Scientist: The target is an iron-sulfur cluster assembly accessory protein from an Elusimicrobiota bacterium, possibly just one domain of it.

Its sequence is: MPNLFDVTDRAAARARQLLSGRGPDAALRVRVIPGGCSGLSYALAPLDGPAPAGDQRVESNGLAVYVERQSLLYLAGTTLDYESNIFASRFTFKNPNAAEACSCGESFAPRAGLPTDNVRPTPCKK

The starting minibinder, 66 residues long, is: SPMTLDQQEMMLAMLLVMIMREPTEETYQESLRMVERAGIEPDLAREWRALARKVFENAKRRAAQQ

Predicted starting complex, target first:
């Protein structure tokens, strides 16, 4: 069965901690926004209130995630993960198509939980 | 009834996932045919076809490295 967007066990565990106290309807929202040297960045934030019309709701690992409609095609097949080491801990996006979709080759994820823009990204060379 | 724009984008996203999971010429060509039959908004279909080609090439490359 194809999966539009997945969340790993460790990312789900961390997200539930960040959503703690928001109730059983708590969710995350994911967008692709302009930024980074590849021209695209990921924005991840708690969902404040009802999801915008057209957002696609995905449930993975017991976590509800809403994918912004304009970002859907760019996020297809992406996995949200959480990486932790002695220097830093952060959400990461494993997008198998990011390098092939942009010849610039590198995607930046913004820091989790702090969206700044709602603008659809501009592709690097397409 | 014709598909709404939201439904069109969801279908197109799922077709990309199908290509990624089974990157064969058969899957790719069937996905193109499904887009043609579905009456997808022309600009969206054109953008999707360009993206699908890159997704297919990348997925084939990944499969060949295994």
């Amino acid at each position: 069965m194809p999966n539009l967007f997945d969340v790993t066990d460790r990312a789900a565990a961390r997200a539930r901690q960040l959503l703690s106290g928001r109730g059983p309807d708590a969710a995350l929202r994911v967008r692709v926004i302009p930024g980074g040297c590849s021209g695209l960045s990921y924005a991840l934030a708690p969902l404040d209130g009802p999801a915008p019309a057209g957002d696609q709701r995905v449930e993975s690992n017991g976590l509800a995630v809403y994918v912004e409609r304009q970002s859907l095609l760019y996020l297809a097949g992406t996995t949200l993960d959480y990486e932790s080491n002695i220097f830093a801990s952060r959400f990461t996006f494993k997008n198998p198509n990011a390098a092939e979709a942009c010849s610039c080759g590198e995607s930046f994820a913004p820091r989790a939980g702090l969206p700044t823009d709602n603008v659809r990204p501009t592709p690097c060379k397409k | 009834s014709p598909m709404t724009l939201d439904q069109q984008e969801m279908m197109l996203a799922m077709l990309l996932v199908m290509i990624m999971r089974e990157p064969t010429e058969e899957t790719y060509q069937e996905s193109l045919r499904m887009v043609e039959r579905a009456g997808i908004e022309p600009d969206l279909a054109r953008e999707w076809r360009a993206l699908a080609r890159k997704v297919f090439e990348n997925a084939k490359r990944r499969a060949a490295q295994q």

Where on the target does it sit?

Colleague: Every structure and binding outcome here comes from prediction, and none from experiment. The site combines the target's helical residues R69, L72, L73 and Y74 with its N-terminal loop, Q56 on a strand, and loops around A76 and P96. The binder meets it with helices 1 and 3.

Scientist: Each design mutates the template, meaning the best binder so far, and is compared with it. What do M18W and R21M do?

Colleague: Predicted binding is greatly reduced. Both lie in helix 1, where M18 has no lasting target contact and R21 rests against the target's M1 and P2. The variant cannot be placed reliably, so its new contacts are unknown.

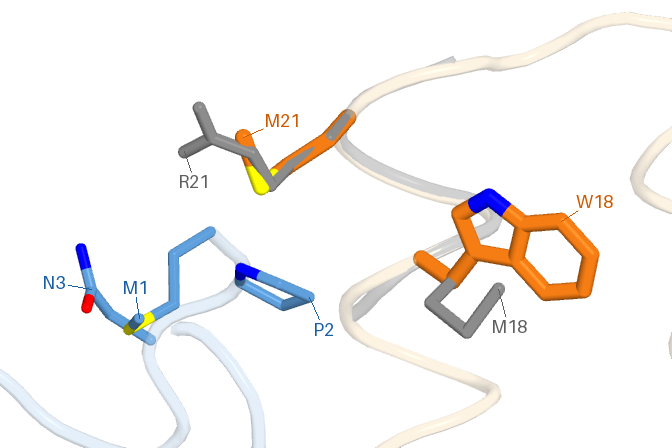
R21M and M18W overlaid on the template's pose near target M1, P2 and N3, with old side chains gray, new ones orange and target residues blue. Throughout, dashed lines are the polar contacts of just the one model drawn; a bond that most other predictions lack is treated as absent in the text.

Scientist: How about L12R with M18I?

Colleague: That design underperforms badly in silico. L12, in helix 1, only grazes the target's L73. Arginine may bring an unwelcome charge near that hydrophobic side chain, but there is no dependable model to show it.

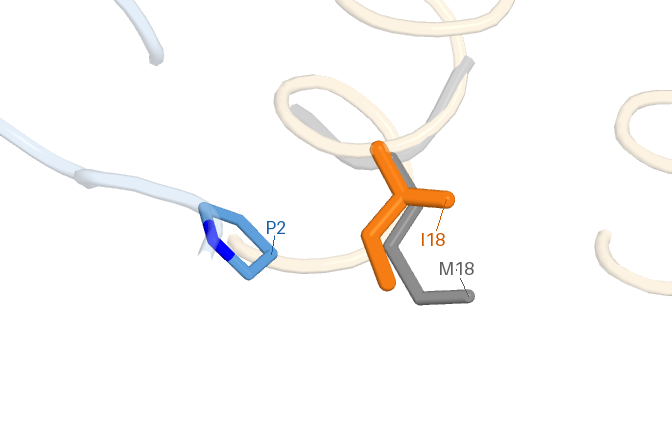
M18I overlaid on the template's pose, with target P2.

Scientist: And L16F with M18I?

Colleague: The pair is predicted to impair binding. L16 in helix 1 nestles against the target's L73 and A76. A rigid ring may fit there less well, though the variant's placement is uncertain and M18I could contribute.

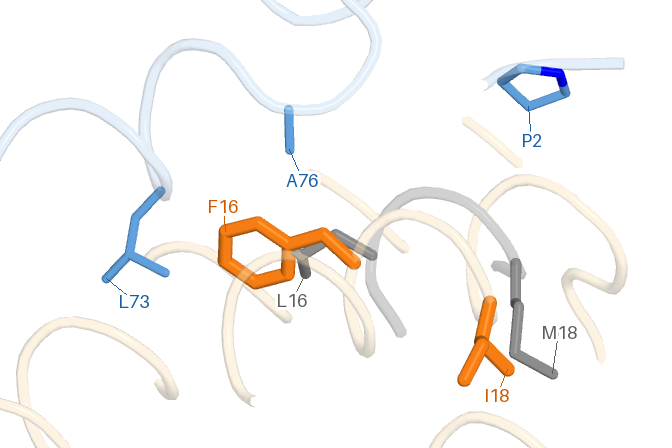
L16F and M18I, with target P2, L73 and A76.

Scientist: What happens with V17F and L51M?

Colleague: They are predicted to destabilize the complex severely. V17 in helix 1 touches target P2 and N3, while L51 in helix 3 meets target L73. Phenylalanine adds bulk and methionine adds flexibility, but where either ends up is unresolved.

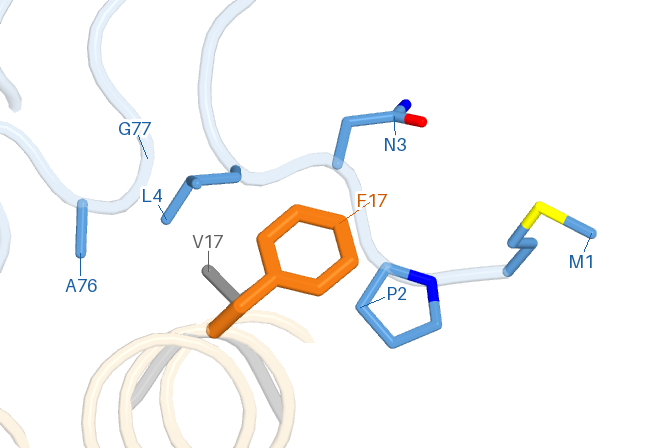
V17F superimposed on the template's pose, with target P2, N3, L4 and A76.

Scientist: Suppose the mutations are A13M and L16A.

Colleague: Predicted binding drops steeply. In helix 1, A13 sits against target L72, and L16 covers target L73 and A76. Enlarging one could cause crowding and shrinking the other could leave a gap, although no trustworthy pose emerges to confirm either.

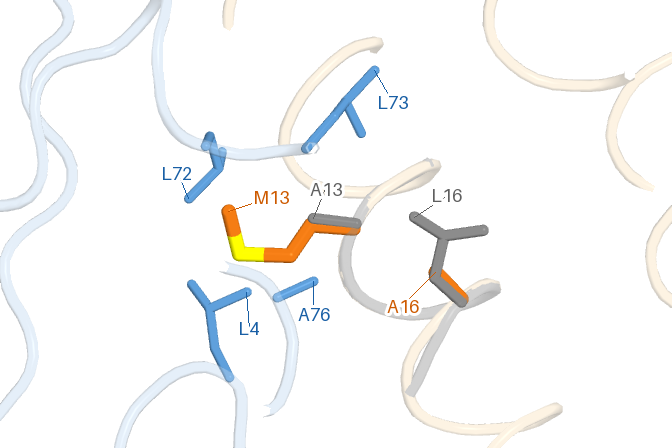
A13M and L16A superimposed on the template's pose, with target L4, L72, L73 and A76.

Scientist: What about L5F and L16M?

Colleague: These are predicted to diminish binding sharply. L5, early in helix 1, just brushes target R69. Methionine keeps position 16 hydrophobic but gives up leucine's branched shape. With the binder's position in doubt, neither mutation can be singled out.

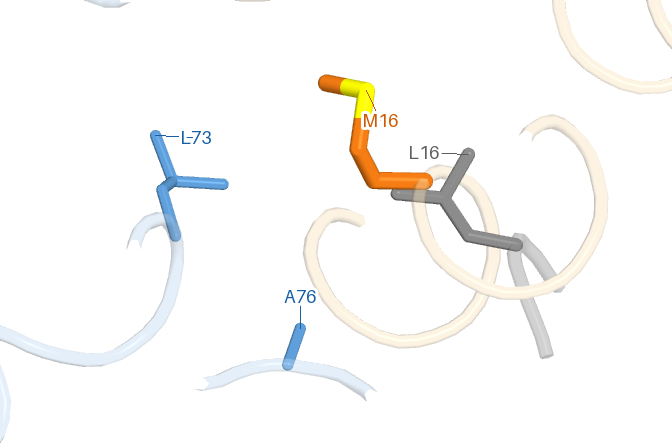
L16M, with target L73 and A76.

Scientist: How do E9D and V55I fare?

Colleague: The design underperforms in silico. E9 in helix 1 forms a salt bridge with target R69, and V55 in helix 3 touches target N97. Aspartate keeps the charge with less reach, which might matter, but the new contacts are unclear.

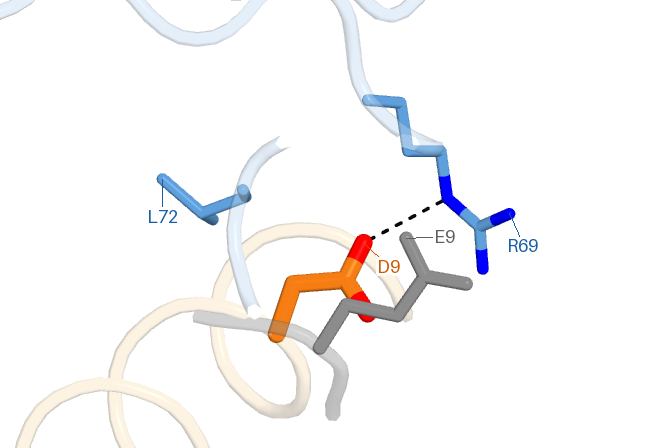
E9D, with target R69 and L72.

Scientist: And V17L together with N58G?

Colleague: Predicted binding is much reduced, and the pose is unreliable. Leucine enlarges the side chain beside target P2 and N3. Glycine removes the amide of N58, which hydrogen-bonds to the backbone of target P96, and may also loosen helix 3.

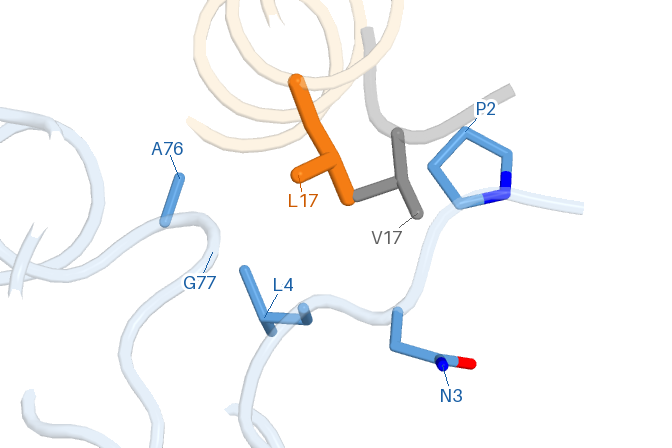
V17L, with target P2, N3, L4 and A76.

Scientist: What comes of R21M and N58R?

Colleague: They are predicted to impair binding heavily. They alter the residues meeting the target's N-terminus and P96 backbone, and no clear arrangement replaces the old one. Both designs with R21M so far do poorly, but each carries another mutation.

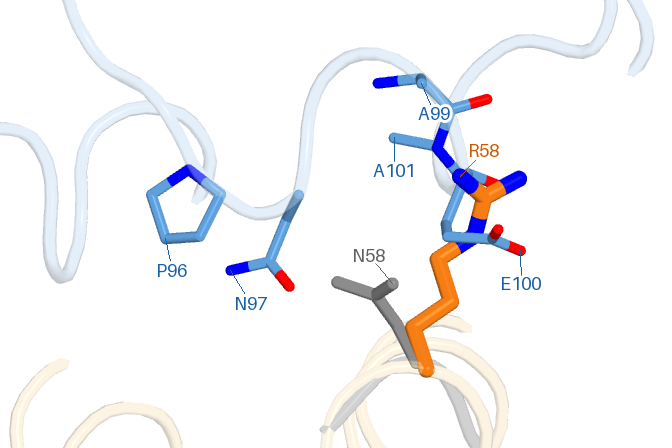
N58R overlaid on the template's pose, with target P96, N97 and E100.

Scientist: What about D6N and K54I?

Colleague: This design outperforms the template in silico. In helix 1, D6 has a salt bridge to target R69, whereas neutral N6 lies against target G54 and hydrogen-bonds to its backbone. In helix 3, K54 grazes target E100, whereas hydrophobic I54 grazes target L114. The binder's M14 also gains contact with target L4. Either mutation could be responsible, and both carry forward into the new template.

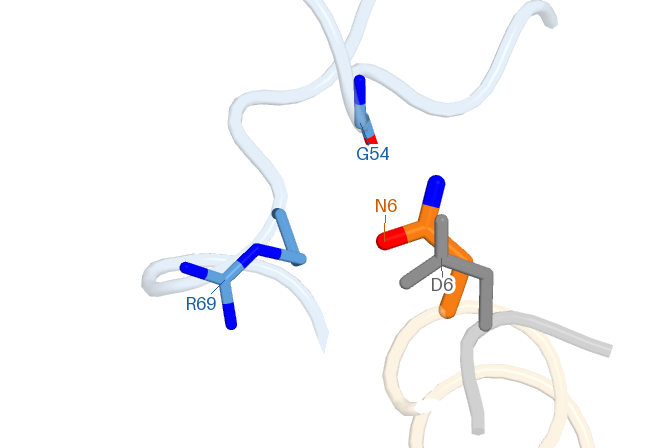
D6N, with target G54 and R69.

Scientist: On that template, what do L16I and R62Q do?

Colleague: They are predicted to destabilize the complex greatly. L16 lies against target L73 and A76, while R62 in helix 3 leans on target P96 and hydrogen-bonds to its backbone. Isoleucine branches closer to the main chain and glutamine is shorter than arginine, so either might spoil the fit, but the new geometry is uncertain.

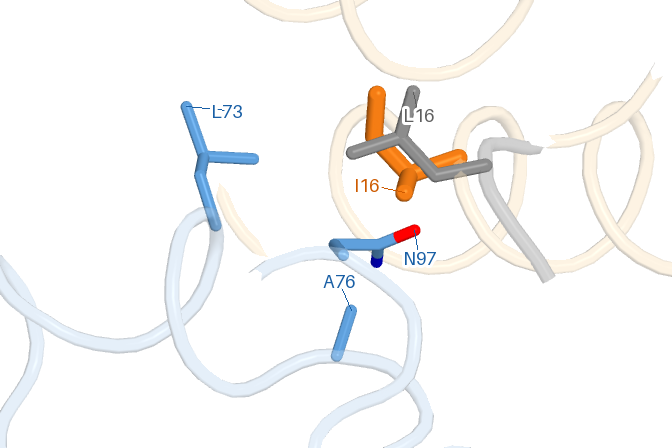
L16I, with target L73, A76 and N97.

Scientist: And I54Q with N58E?

Colleague: Predicted binding falls a long way. In the template, I54 and N58 only skim target L114 and N97, respectively. Such faint contacts do not explain the loss, and the more polar variant has no credible pose.

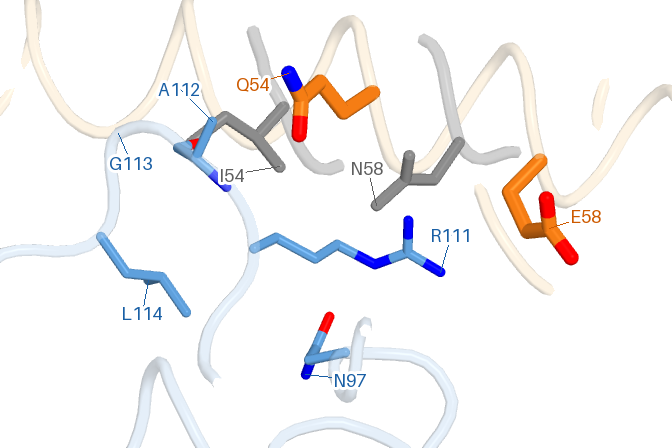
N58E and I54Q, with target N97, R111, G113 and L114.

Scientist: How does N58R do alongside A59Q?

Colleague: It underperforms by a wide margin in silico. N58 scarcely reaches target N97, and its helix 3 neighbor A59 has no stable target contact. Both side chains grow, but without a reliable placement the cause stays open.

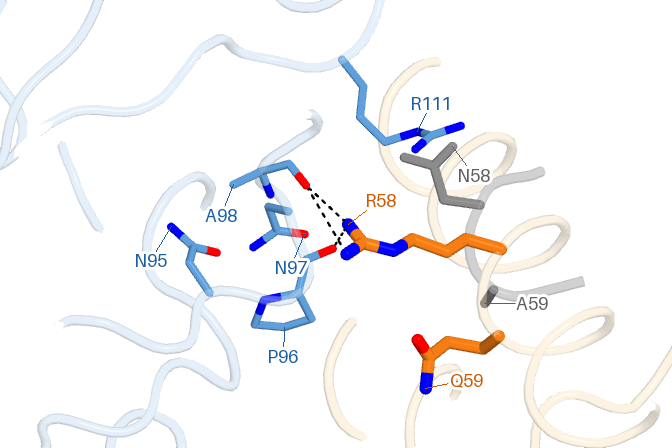
N58R and A59Q, with target P96, N97 and R111.

Scientist: What happens with E9Y and D43E?

Colleague: They are predicted to boost binding greatly. Y9 gives up the E9 salt bridge but still lies against target R69 and now reaches target L73. An aromatic ring can cover both arginine and leucine, which plausibly suits this patch. Position 43, in helix 3, has no persistent target contact before or after. Elsewhere, I54 gains contact with target G113, and N58 hydrogen-bonds to target R111. Tyrosine's effect is not isolated, and both mutations join the template.

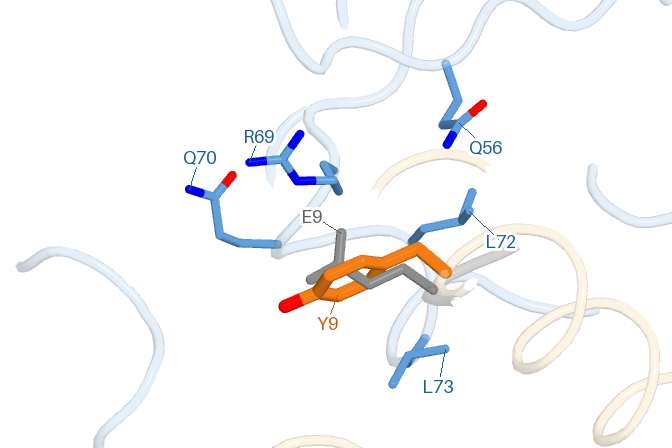
E9Y, with target Q56, R69, L72 and L73.

Scientist: What do M20L and N58Q do from there?

Colleague: Predicted binding is strongly reduced. M20 in helix 1 spans target A76 and P96, but the shorter leucine keeps only P96. Q58 preserves the contact and hydrogen bond with target R111. The binder's V17 and I54 lose target N3 and L114, respectively, and its R61 no longer sits near the like-charged R111. The lost packing may outweigh any relief from repulsion.

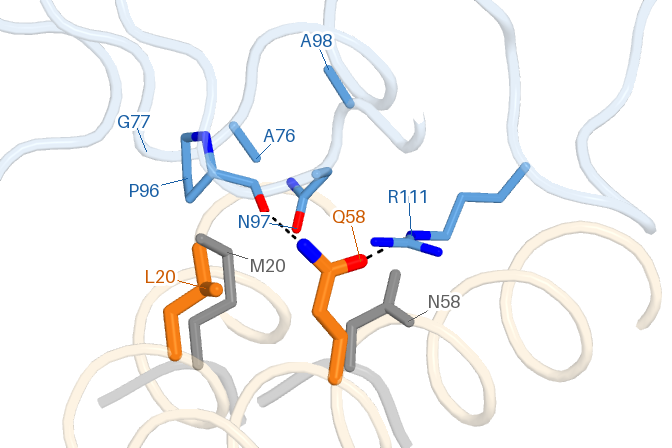
M20L and N58Q, with target A76, P96 and R111.

Scientist: How about A13F and M14V?

Colleague: That combination is predicted to diminish binding drastically. F13 keeps alanine's contact with target L72 and adds target L4 and A76. However, V14 hardly reaches L4, which M14 covers, while the binder's M10 loses L4 and its V17 loses target N3. The ring may wedge helix 1 away from the target's N-terminal loop, and the shorter valine may add to the loss.

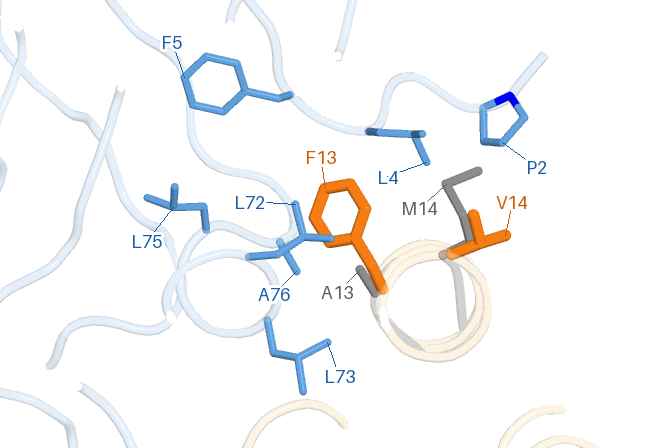
A13F and M14V, with target L4, L72 and A76.

Scientist: And R21I with E47K?

Colleague: Predicted binding is reduced. I21 touches target P2 just as arginine does. In helix 3, E47 hydrogen-bonds to target Y74, whereas K47 merely rests against it, and V17 also loses target N3. Lysine's side chain cannot accept a hydrogen bond from the tyrosine hydroxyl, which may account for part of the decline.

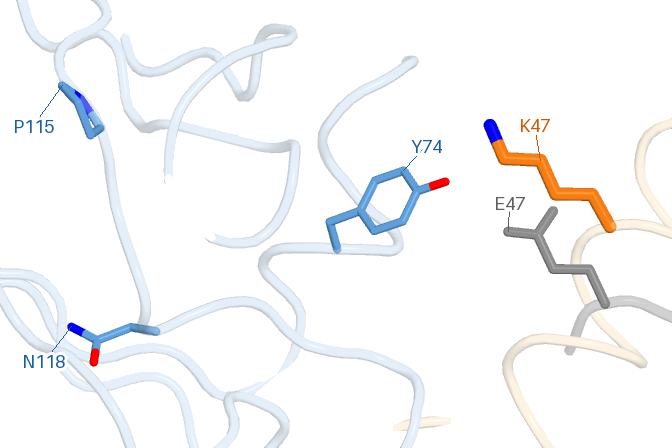
E47K, with target Y74, P115 and N118.

Scientist: What comes of A13Y and V55A?

Colleague: The design underperforms severely in silico. Y13 retains target L72, adds L4 and A76, and hydrogen-bonds to the L4 backbone. Position 55 only brushes target N97 either way. The binder's L12 and E47 gain packing against target L73 and Y74, respectively, but N6 loses a backbone hydrogen bond with target Q56, and V17 loses target N3 and L4. As with phenylalanine, a large residue at 13 seems to gain contacts at its neighbors' expense.

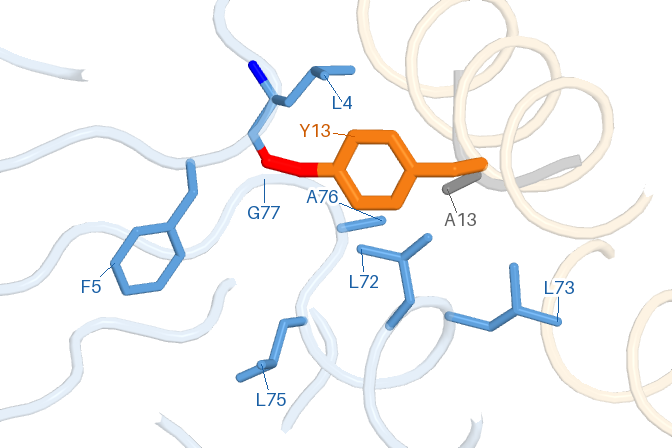
A13Y, with target L4, L72, L73 and A76.

Scientist: Which design is best overall?

Colleague: The one carrying D6N, E9Y, D43E and K54I, whose predicted binding is greatly improved over the start and whose interface is modelled with confidence.

Its sequence is: SPMTLNQQYMMLAMLLVMIMREPTEETYQESLRMVERAGIEPELAREWRALARIVFENAKRRAAQQ

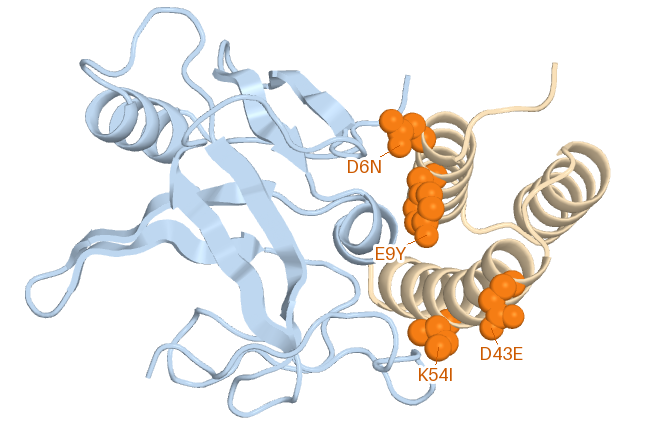
The whole final complex, with the target pale blue, the binder pale orange, and the side chains from D6N, E9Y, D43E and K54I as orange spheres.

Scientist: So what does this target want from a binder?

Colleague: The predictions favor a closely fitted, largely hydrophobic face on helix 1. That means an aromatic Y9 across target R69 and L73, a small A13 against L72, leucine at 16 over L73 and A76, and a compact V17 beside N3 and L4. Flexible methionines at 10 and 14 cover target L4, and another at 20 spans A76 and P96. From helix 3, W48 and L51 add hydrophobic cover for target L73, while I54 meets the loop bearing R111, G113 and L114.

Around that core, they favor hydrogen-bonding side chains, pairing the binder's N6 with target R69, E47 with Y74, N58 with R111, and R62 with the P96 backbone. The starting salt bridges to R69 appear dispensable.

They disfavor designs with bulk at binder positions 13 or 17, lysine at 47, or the replacements tried at 16, 18, 20, 21 and 58, even conservative ones. Because the mutations come in pairs, each preference is an inference, but new contacts seem to help predicted binding most when the surrounding packing survives.